This walkthrough follows a nanobody (VHH) designed against a SnoaL-like domain-containing protein from Cyanophyceae. Residues are numbered sequentially along each chain.

Target sequence: MDPSPLFVTPETKQETILDIAKRLIAAVEANNIEEYITYFAPDGAYKIANNPPIIGPQAIKDFALPIMGMFSKVSHDVHNMWQVDDNTVTVELDVTYFRKDGKVFKFPCLNIIRFQGNKVQEYQAFLDANPAFS

Starting binder sequence: QVQLVESGGGSVQAGGSLRLSCAASGSIFIILIMGWYRQAPGKQRELVAAIVPGGGANYADFVKGRFTISRDNAKNTVYLQMNSLKPEDTAVYYCKALLYTEEDRRRAQTYWGQGTQVTVSS

Every verdict here, like every structure, comes from computer prediction; nothing was measured.

The target site is largely nonpolar, built from Pro52, Pro53, Ile54, Ile55, Phe63, Pro66, Ile67, Met70 and Phe133, with charges at Asp62, Arg99 and Lys100. In the starting model, binder CDR1 places Ile30 on Pro52, and Leu32 and Ile33 around Phe63 and Ile67. In CDR2, Asn58 reaches Pro66, Gly69 and Met70. In CDR3, Leu98 sits on Asp62 and Phe63, Tyr100 on Pro52 and Pro53, and Arg107 on Ile55, while Thr110 hydrogen-bonds to Asp62.

Each design below is compared with the incumbent, the best binder so far.

## Design 1: CDR1 and CDR3

Q: Would you kindly let me know whether the Phe29→Val + Ile30→Pro + Arg105→His variant is predicted to improve on the incumbent, here the starting binder?

A: No, a large step backward is predicted. Ile30 had packed on target Pro52, which Phe29 and Arg105 only grazed. The new model is too uncertain to show what replaces those contacts, and three swaps together leave the blame unassigned. The starting binder stays.

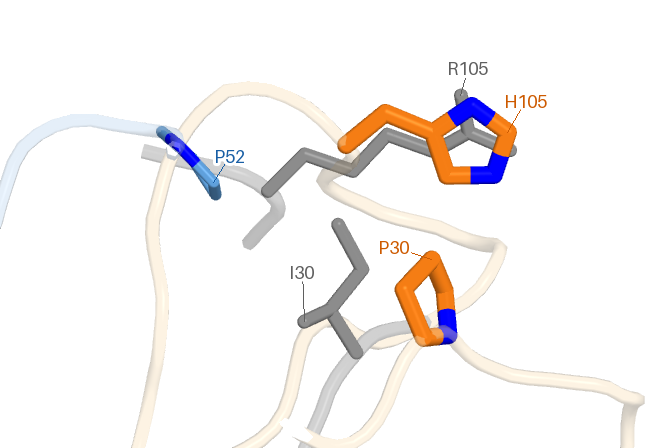
Ile30→Pro and Arg105→His beside target Pro52, with old side chains gray, new ones orange and target residues blue. Dashes in these pictures mark polar contacts in a single prediction; the text goes by what most predictions agree on, which may be fewer bonds.

## Design 2: CDR1 and CDR3

Q: Is Ile30→Arg + Leu98→Phe likely to make the binder stickier toward the target?

A: Yes, much stickier, by prediction. Arg30 still packs on target Pro52, and its side chain adds a hydrogen bond to the backbone of Asn50. Phe98 keeps Asp62 and Phe63 and gains Ile54 and Ala59, probably because its aromatic ring is larger than leucine's side chain. The two swaps can't be ranked against each other. Both carry forward.

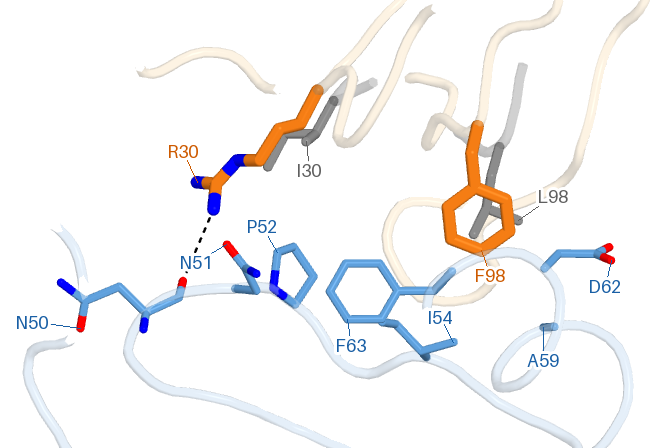
Ile30→Arg and Leu98→Phe with target residues including Asn50, Pro52, Ile54 and Phe63.

## Design 3: CDR2 and CDR3

Q: Imagine a binder that differs from the incumbent only by Val52→Asp + Phe98→Met. How would its predicted affinity compare?

A: Much lower than the reference. Val52 had packed on target Phe133, and Phe98 on Ile54, Ala59, Asp62 and Phe63. No trustworthy new contacts can be read. Aspartate's charge is probably a poor match for the nonpolar Phe133, though Phe98→Met may share the blame. The incumbent stays.

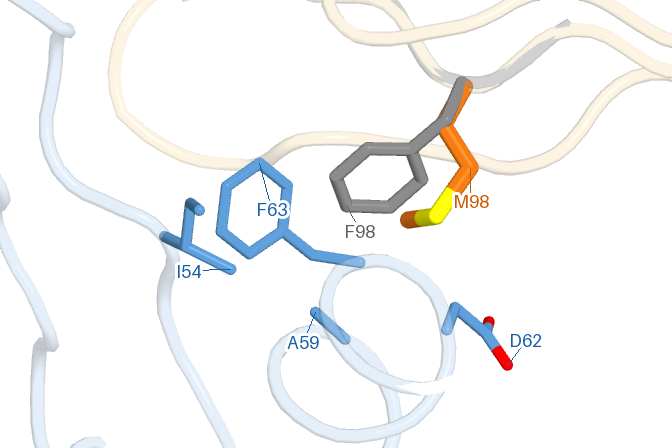
Phe98→Met, laid onto the earlier design's pose, with target Ile54, Ala59, Asp62 and Phe63.

## Design 4: CDR1, CDR2 and CDR3

Q: Is the Ile33→Phe + Asn58→Trp + Arg107→Ala variant predicted to strengthen or weaken binding?

A: Predicted to weaken it, by a large margin. Phe33 trades target Ile67 for Asp62 while keeping Phe63 and Pro66. Trp58 moves its side-chain hydrogen bond from the backbone of Pro66 to that of Gly69, and adds packing on Lys100. Ala107 only grazes Ile55, likely because it is so much smaller than arginine. These modest changes don't fully explain so large a drop. The incumbent stays.

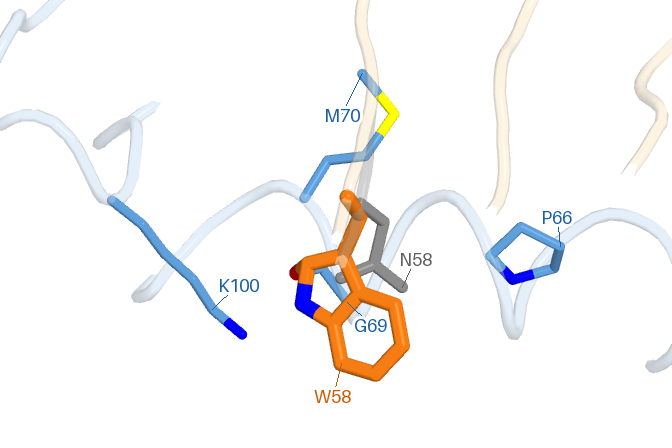
Asn58→Trp with target Pro66, Gly69, Met70 and Lys100.

## Design 5: CDR2 and CDR3

Q: Would you let me know whether the Val52→Ile + Thr110→Val variant is predicted to improve on the incumbent?

A: No, a large step backward is predicted. Val52 had packed on target Phe133, and Thr110 had hydrogen-bonded to Asp62. The new model isn't reliable enough to read, but valine's nonpolar side chain cannot replace that hydrogen bond, which may be part of the loss. The incumbent stays.

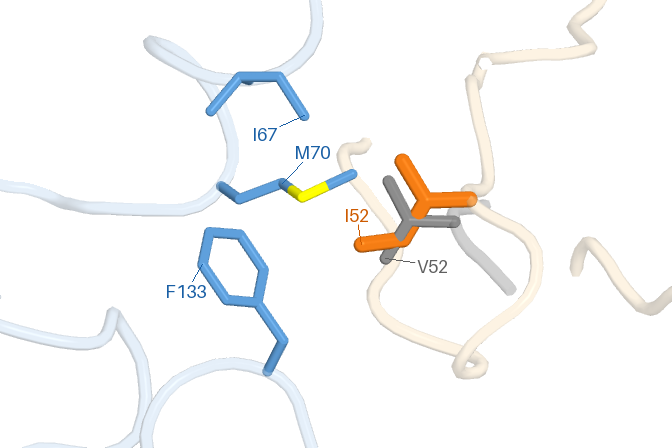
Val52→Ile with target Ile67, Met70 and Phe133.

## Design 6: CDR1 and CDR3

Q: Is Phe29→Thr + Tyr100→Leu + Arg106→Ser likely to make the binder stickier?

A: No, much less sticky, by prediction. The main contact at stake is Tyr100, which packs on target Pro52 and Pro53 and hydrogen-bonds through its side chain to their backbones. Leucine's side chain cannot form hydrogen bonds, a likely handicap here. Phe29 and Arg106 had only light contacts, and the new model gives no dependable view of any of the three. The incumbent stays.

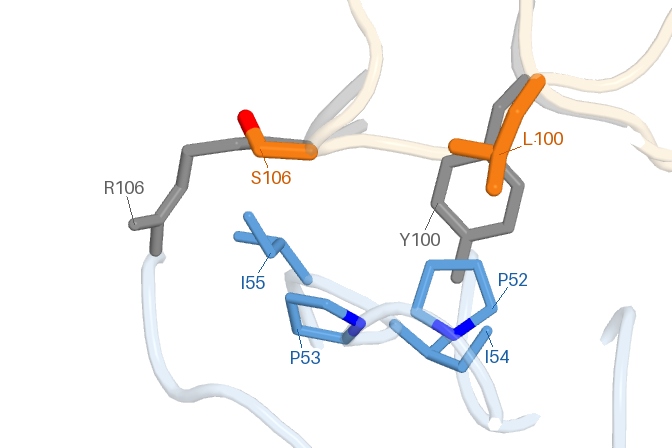
Tyr100→Leu and Arg106→Ser with target Pro52, Pro53, Ile54 and Ile55.

## Design 7: CDR2 and CDR3

Q: Imagine a binder that differs from the incumbent only by Gly56→Leu + Asn58→Asp + Arg106→Ser. How would its predicted affinity compare?

A: Higher than the reference. Leu56 packs on target Met70, Phe71, Arg99 and Phe133, and the backbone-to-backbone hydrogen bond with Phe133 survives. Asp58 gives up its hydrogen bond to the Pro66 backbone but gains a salt bridge with Lys100, a pairing of opposite charges. Ser106 touches the target as lightly as arginine did. The new nonpolar and charged contacts plausibly help, but their shares are unknown. All three swaps carry forward.

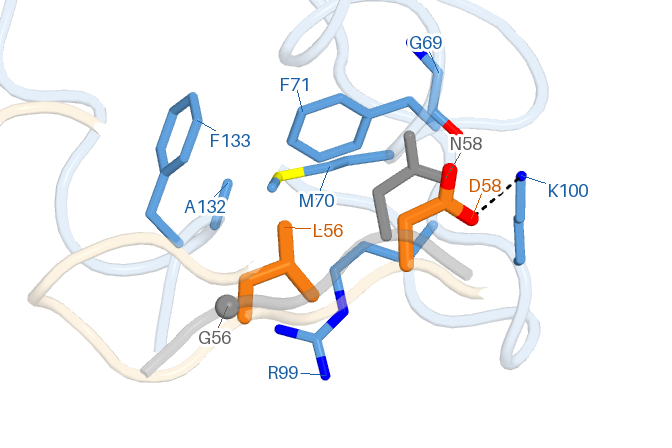
Gly56→Leu and Asn58→Asp with target residues including Met70, Arg99, Lys100 and Phe133.

## Design 8: CDR2 and CDR3

Q: Is the Pro53→Ser + Thr110→Asn variant predicted to strengthen or weaken binding?

A: Predicted to strengthen it. The contacts don't explain why. Residue 53 has no steady target contact before or after, and Asn110 packs on target Asp62 where Thr110 had hydrogen-bonded to it. Elsewhere, Arg30 loses its hydrogen bond to Asn50 and Leu32 its packing on Ile54. Both swaps carry forward, with the reason open.

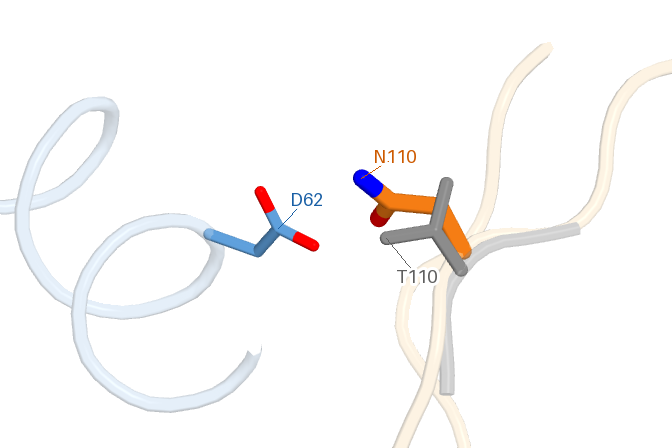
Thr110→Asn with target Asp62.

## Design 9: CDR1 and CDR2

Q: Would you let me know whether the Leu32→Gln + Leu56→Val variant is predicted to improve on the incumbent?

A: No, a large step backward is predicted. The binder shifts on the target. Gln32 leaves Phe63 to hydrogen-bond with Asn130 and pack on Phe133. Val56 packs on Arg99 and Asp101, losing Met70, Phe71 and the backbone bond with Phe133. Valine's smaller side chain may fill this spot less well, but the shift and the paired swap blur the cause. The incumbent stays.

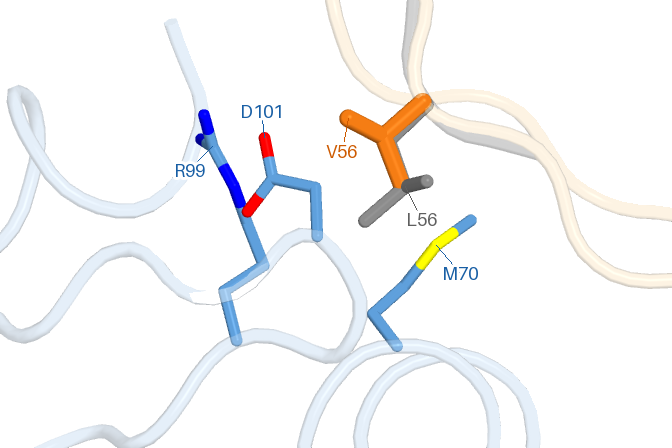
Leu56→Val with target Met70, Arg99 and Asp101, the old binder laid onto the new pose.

## Design 10: CDR1 and CDR2

Q: Is Arg30→His + Ile51→His likely to make the binder stickier?

A: No, much less sticky, by prediction. Arg30 had packed on target Pro52, while Ile51 only brushed Met70. The new contacts cannot be read with confidence, so the size of the loss stays unexplained. The incumbent stays.

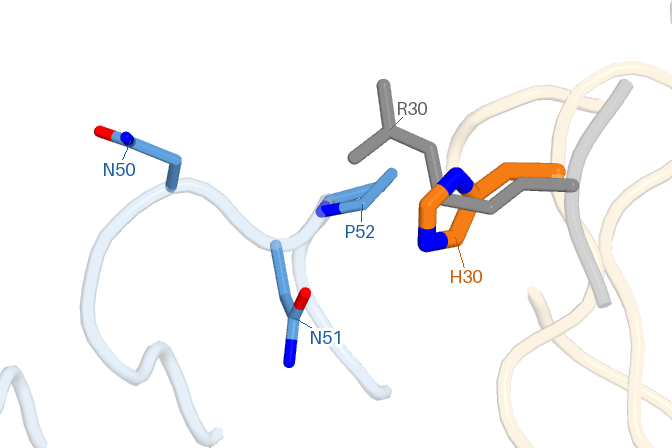
Arg30→His with target Asn50, Asn51 and Pro52.

## Design 11: CDR3

Q: Imagine a binder that differs from the incumbent only by Tyr100→Leu + Ala108→Val. How would its predicted affinity compare?

A: Lower than the reference. Leu100 keeps target Pro52 but loses Pro53 and both hydrogen bonds. Val108 gains packing on Pro52, Pro53 and Ile54 plus a backbone-to-backbone bond with Pro53, and Lys96 forms a salt bridge with Asp62. Against that, Arg30 loses Pro52, Phe98 loses Ala59 and Asn110 loses Asp62. The gains apparently don't make up for the losses. The incumbent stays.

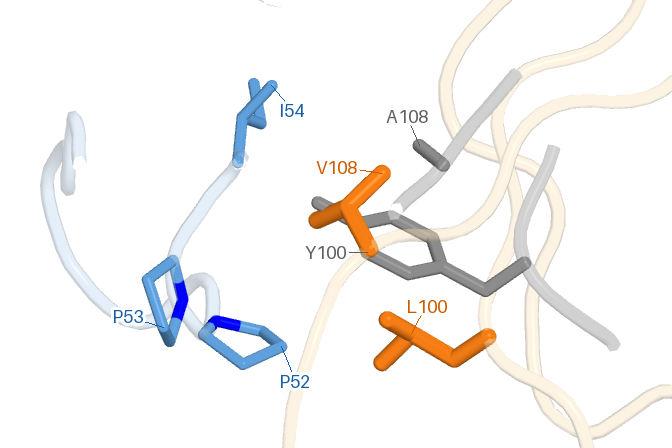
Tyr100→Leu and Ala108→Val with target Pro52, Pro53 and Ile54.

## Design 12: CDR2 and CDR3

Q: Is the Gly55→Tyr + Arg107→Phe variant predicted to strengthen or weaken binding?

A: Predicted to weaken it, by a large margin. Gly55 had only skimmed target Phe133, while Arg107 packed on Ile55. Tyrosine is far bulkier than glycine and may not fit, but the model is too uncertain to confirm that or to separate the swaps. The incumbent stays.

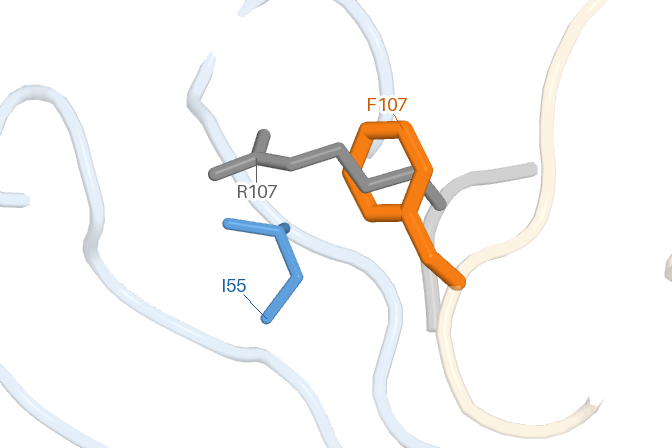
Arg107→Phe with target Ile55.

## Design 13: CDR1 and CDR3

Q: Would you let me know whether the Arg30→Asn + Phe98→Leu + Ser106→Arg variant is predicted to improve on the incumbent?

A: No, a large step backward is predicted. Asn30 has no steady hold on the target, where Arg30 had packed on Pro52. Leu98 keeps Phe63 but loses Ile54, Ala59 and Asp62, as its smaller side chain might suggest. Residue 106 makes only light contact either way. The incumbent stays.

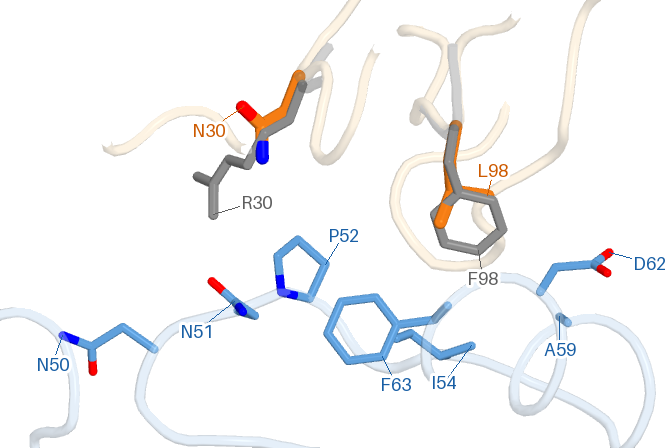
Phe98→Leu and Arg30→Asn with target residues including Pro52, Ile54, Asp62 and Phe63.

## Design 14: CDR3

Q: Is Phe98→Leu + Ser106→Arg likely to make the binder stickier?

A: No, much less sticky, by prediction. Arg30 is untouched this time, so a large loss doesn't require changing it. Leu98 again keeps only target Phe63, and Arg106 still makes just light contact. The smaller side chain at 98 is the likelier culprit, though Ser106→Arg is not ruled out. The incumbent stays.

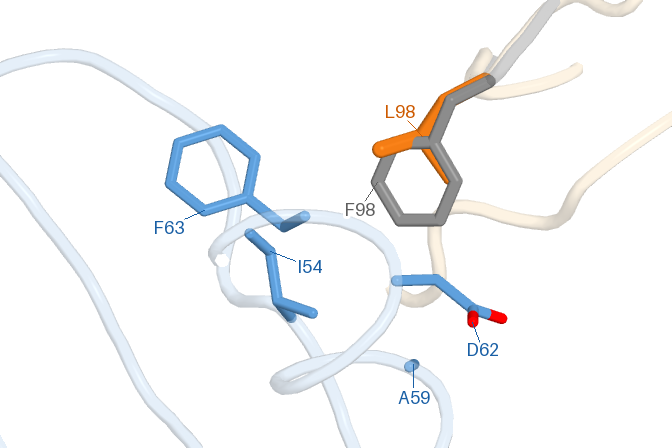
Phe98→Leu with target Ile54, Ala59, Asp62 and Phe63.

## Design 15: CDR1, CDR2 and CDR3

Q: Imagine a binder that differs from the incumbent only by Arg30→Tyr + Leu56→Thr + Asn110→Gly. How would its predicted affinity compare?

A: Much lower than the reference. The binder shifts. Tyr30 leaves target Pro52, Thr56 merely grazes Met70, Arg99 and Asp101, and Gly110 has no steady contact. Asp58 also loses its salt bridge with Lys100. Threonine is smaller and more polar than leucine, probably a poorer match for this nonpolar patch, but three swaps share the result. The incumbent stays.

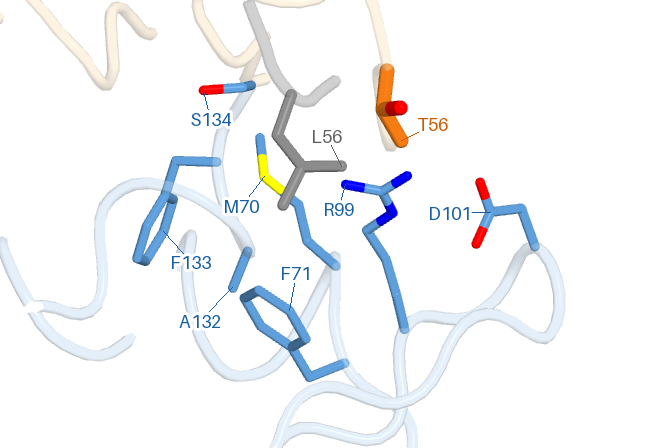
Leu56→Thr with target residues including Met70, Phe71, Arg99 and Phe133.

## Design 16: CDR2 and CDR3

Q: Is the Val52→Ile + Phe98→Leu variant predicted to strengthen or weaken binding?

A: Predicted to weaken it, by a large margin. Ile52 keeps target Met70 and Phe133, whereas Leu98 once more holds only Phe63. Leu56 loses its backbone bond with Phe133, and Ile33 loses Ile67. New contacts, including a salt bridge from Lys96 to Asp62, apparently don't compensate. The smaller side chain at 98 is again a plausible cause. The incumbent stays.

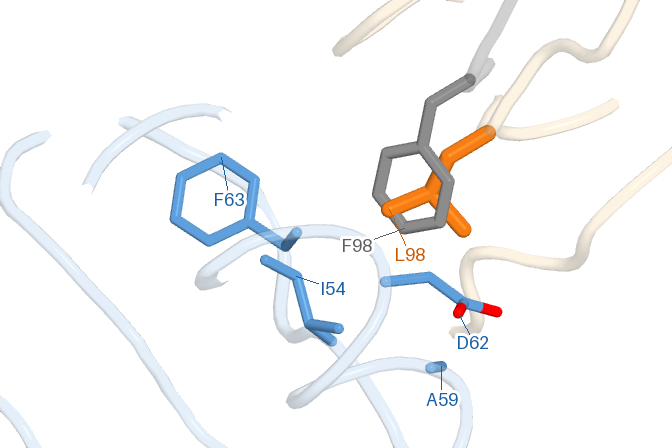
Phe98→Leu with target Ile54, Ala59, Asp62 and Phe63.

## Design 17: CDR3

Q: Would you let me know whether the Tyr100→Leu + Arg107→Ile variant is predicted to improve on the incumbent?

A: No, a large step backward is predicted. The binder settles in a different pose, in which neither Leu100 nor Ile107 has a steady target contact. Gone are the packing and hydrogen bonds at Pro52 and Pro53, and the packing on Ile55. Losing tyrosine's polar group may contribute, but the swaps can't be separated. The incumbent stays.

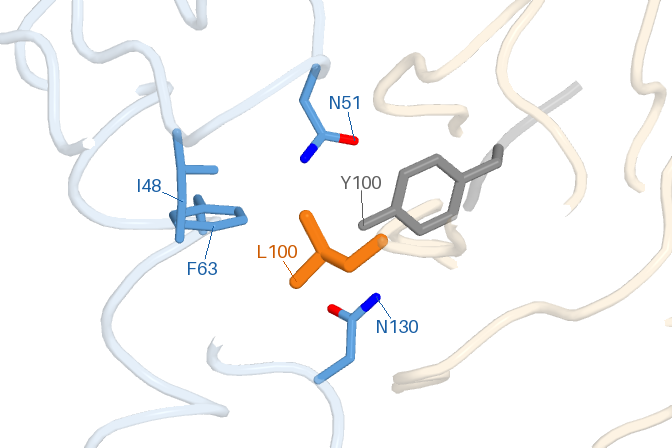
Tyr100→Leu with target Ile48, Asn51, Phe63 and Asn130, the old binder laid onto the new pose.

## The best design and what the target wants

The best prediction overall is the binder completed by Pro53→Ser + Thr110→Asn, which also carries Ile30→Arg, Leu98→Phe, Gly56→Leu, Asn58→Asp and Arg106→Ser. It is predicted to be far better than the start.

Final binder sequence: QVQLVESGGGSVQAGGSLRLSCAASGSIFRILIMGWYRQAPGKQRELVAAIVSGGLADYADFVKGRFTISRDNAKNTVYLQMNSLKPEDTAVYYCKAFLYTEEDRSRAQNYWGQGTQVTVSS

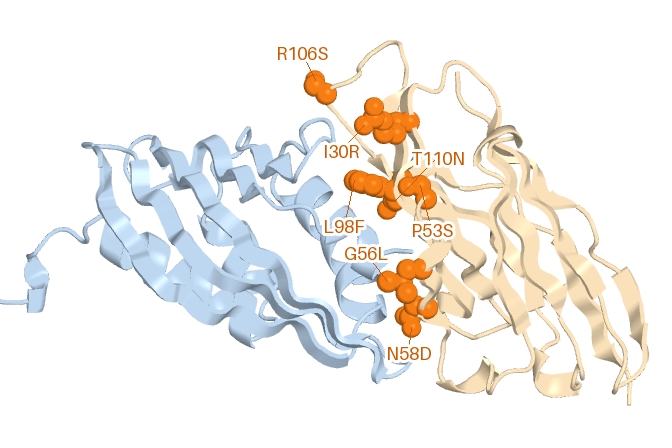
The whole final complex, target pale blue and binder pale orange, with side chains that differ from the start as orange spheres.

The predictions favor a large aromatic side chain at binder position 98, against target Ile54, Ala59, Asp62 and Phe63. Phenylalanine arrives in a winning pair, and every return to leucine, like the change to methionine, falls far behind, always with other swaps alongside.

They also favor tyrosine at 100, which combines packing with hydrogen bonds to the backbones of Pro52 and Pro53. Leucine there loses each time, again never alone. Leucine at 56 suits the patch around Met70 and Phe133 better than valine or threonine appears to, and aspartate at 58 can pair with Lys100.

Arginine at 30 and 107 is worth keeping, against Pro52 and Ile55, since every replacement tried in the incumbent loses, though always in company. Valine is the safest choice at 52: aspartate puts charge near Phe133, and isoleucine has no success either. At 110, near Asp62, asparagine is in the best design, while valine and glycine appear in losing ones.

What to avoid, then, is shrinking the side chains at 98 and 56, giving up the polar reach of Tyr100, or placing charge against the nonpolar patch. Because no swap was tested alone, each of these lessons is a lead, not a proof.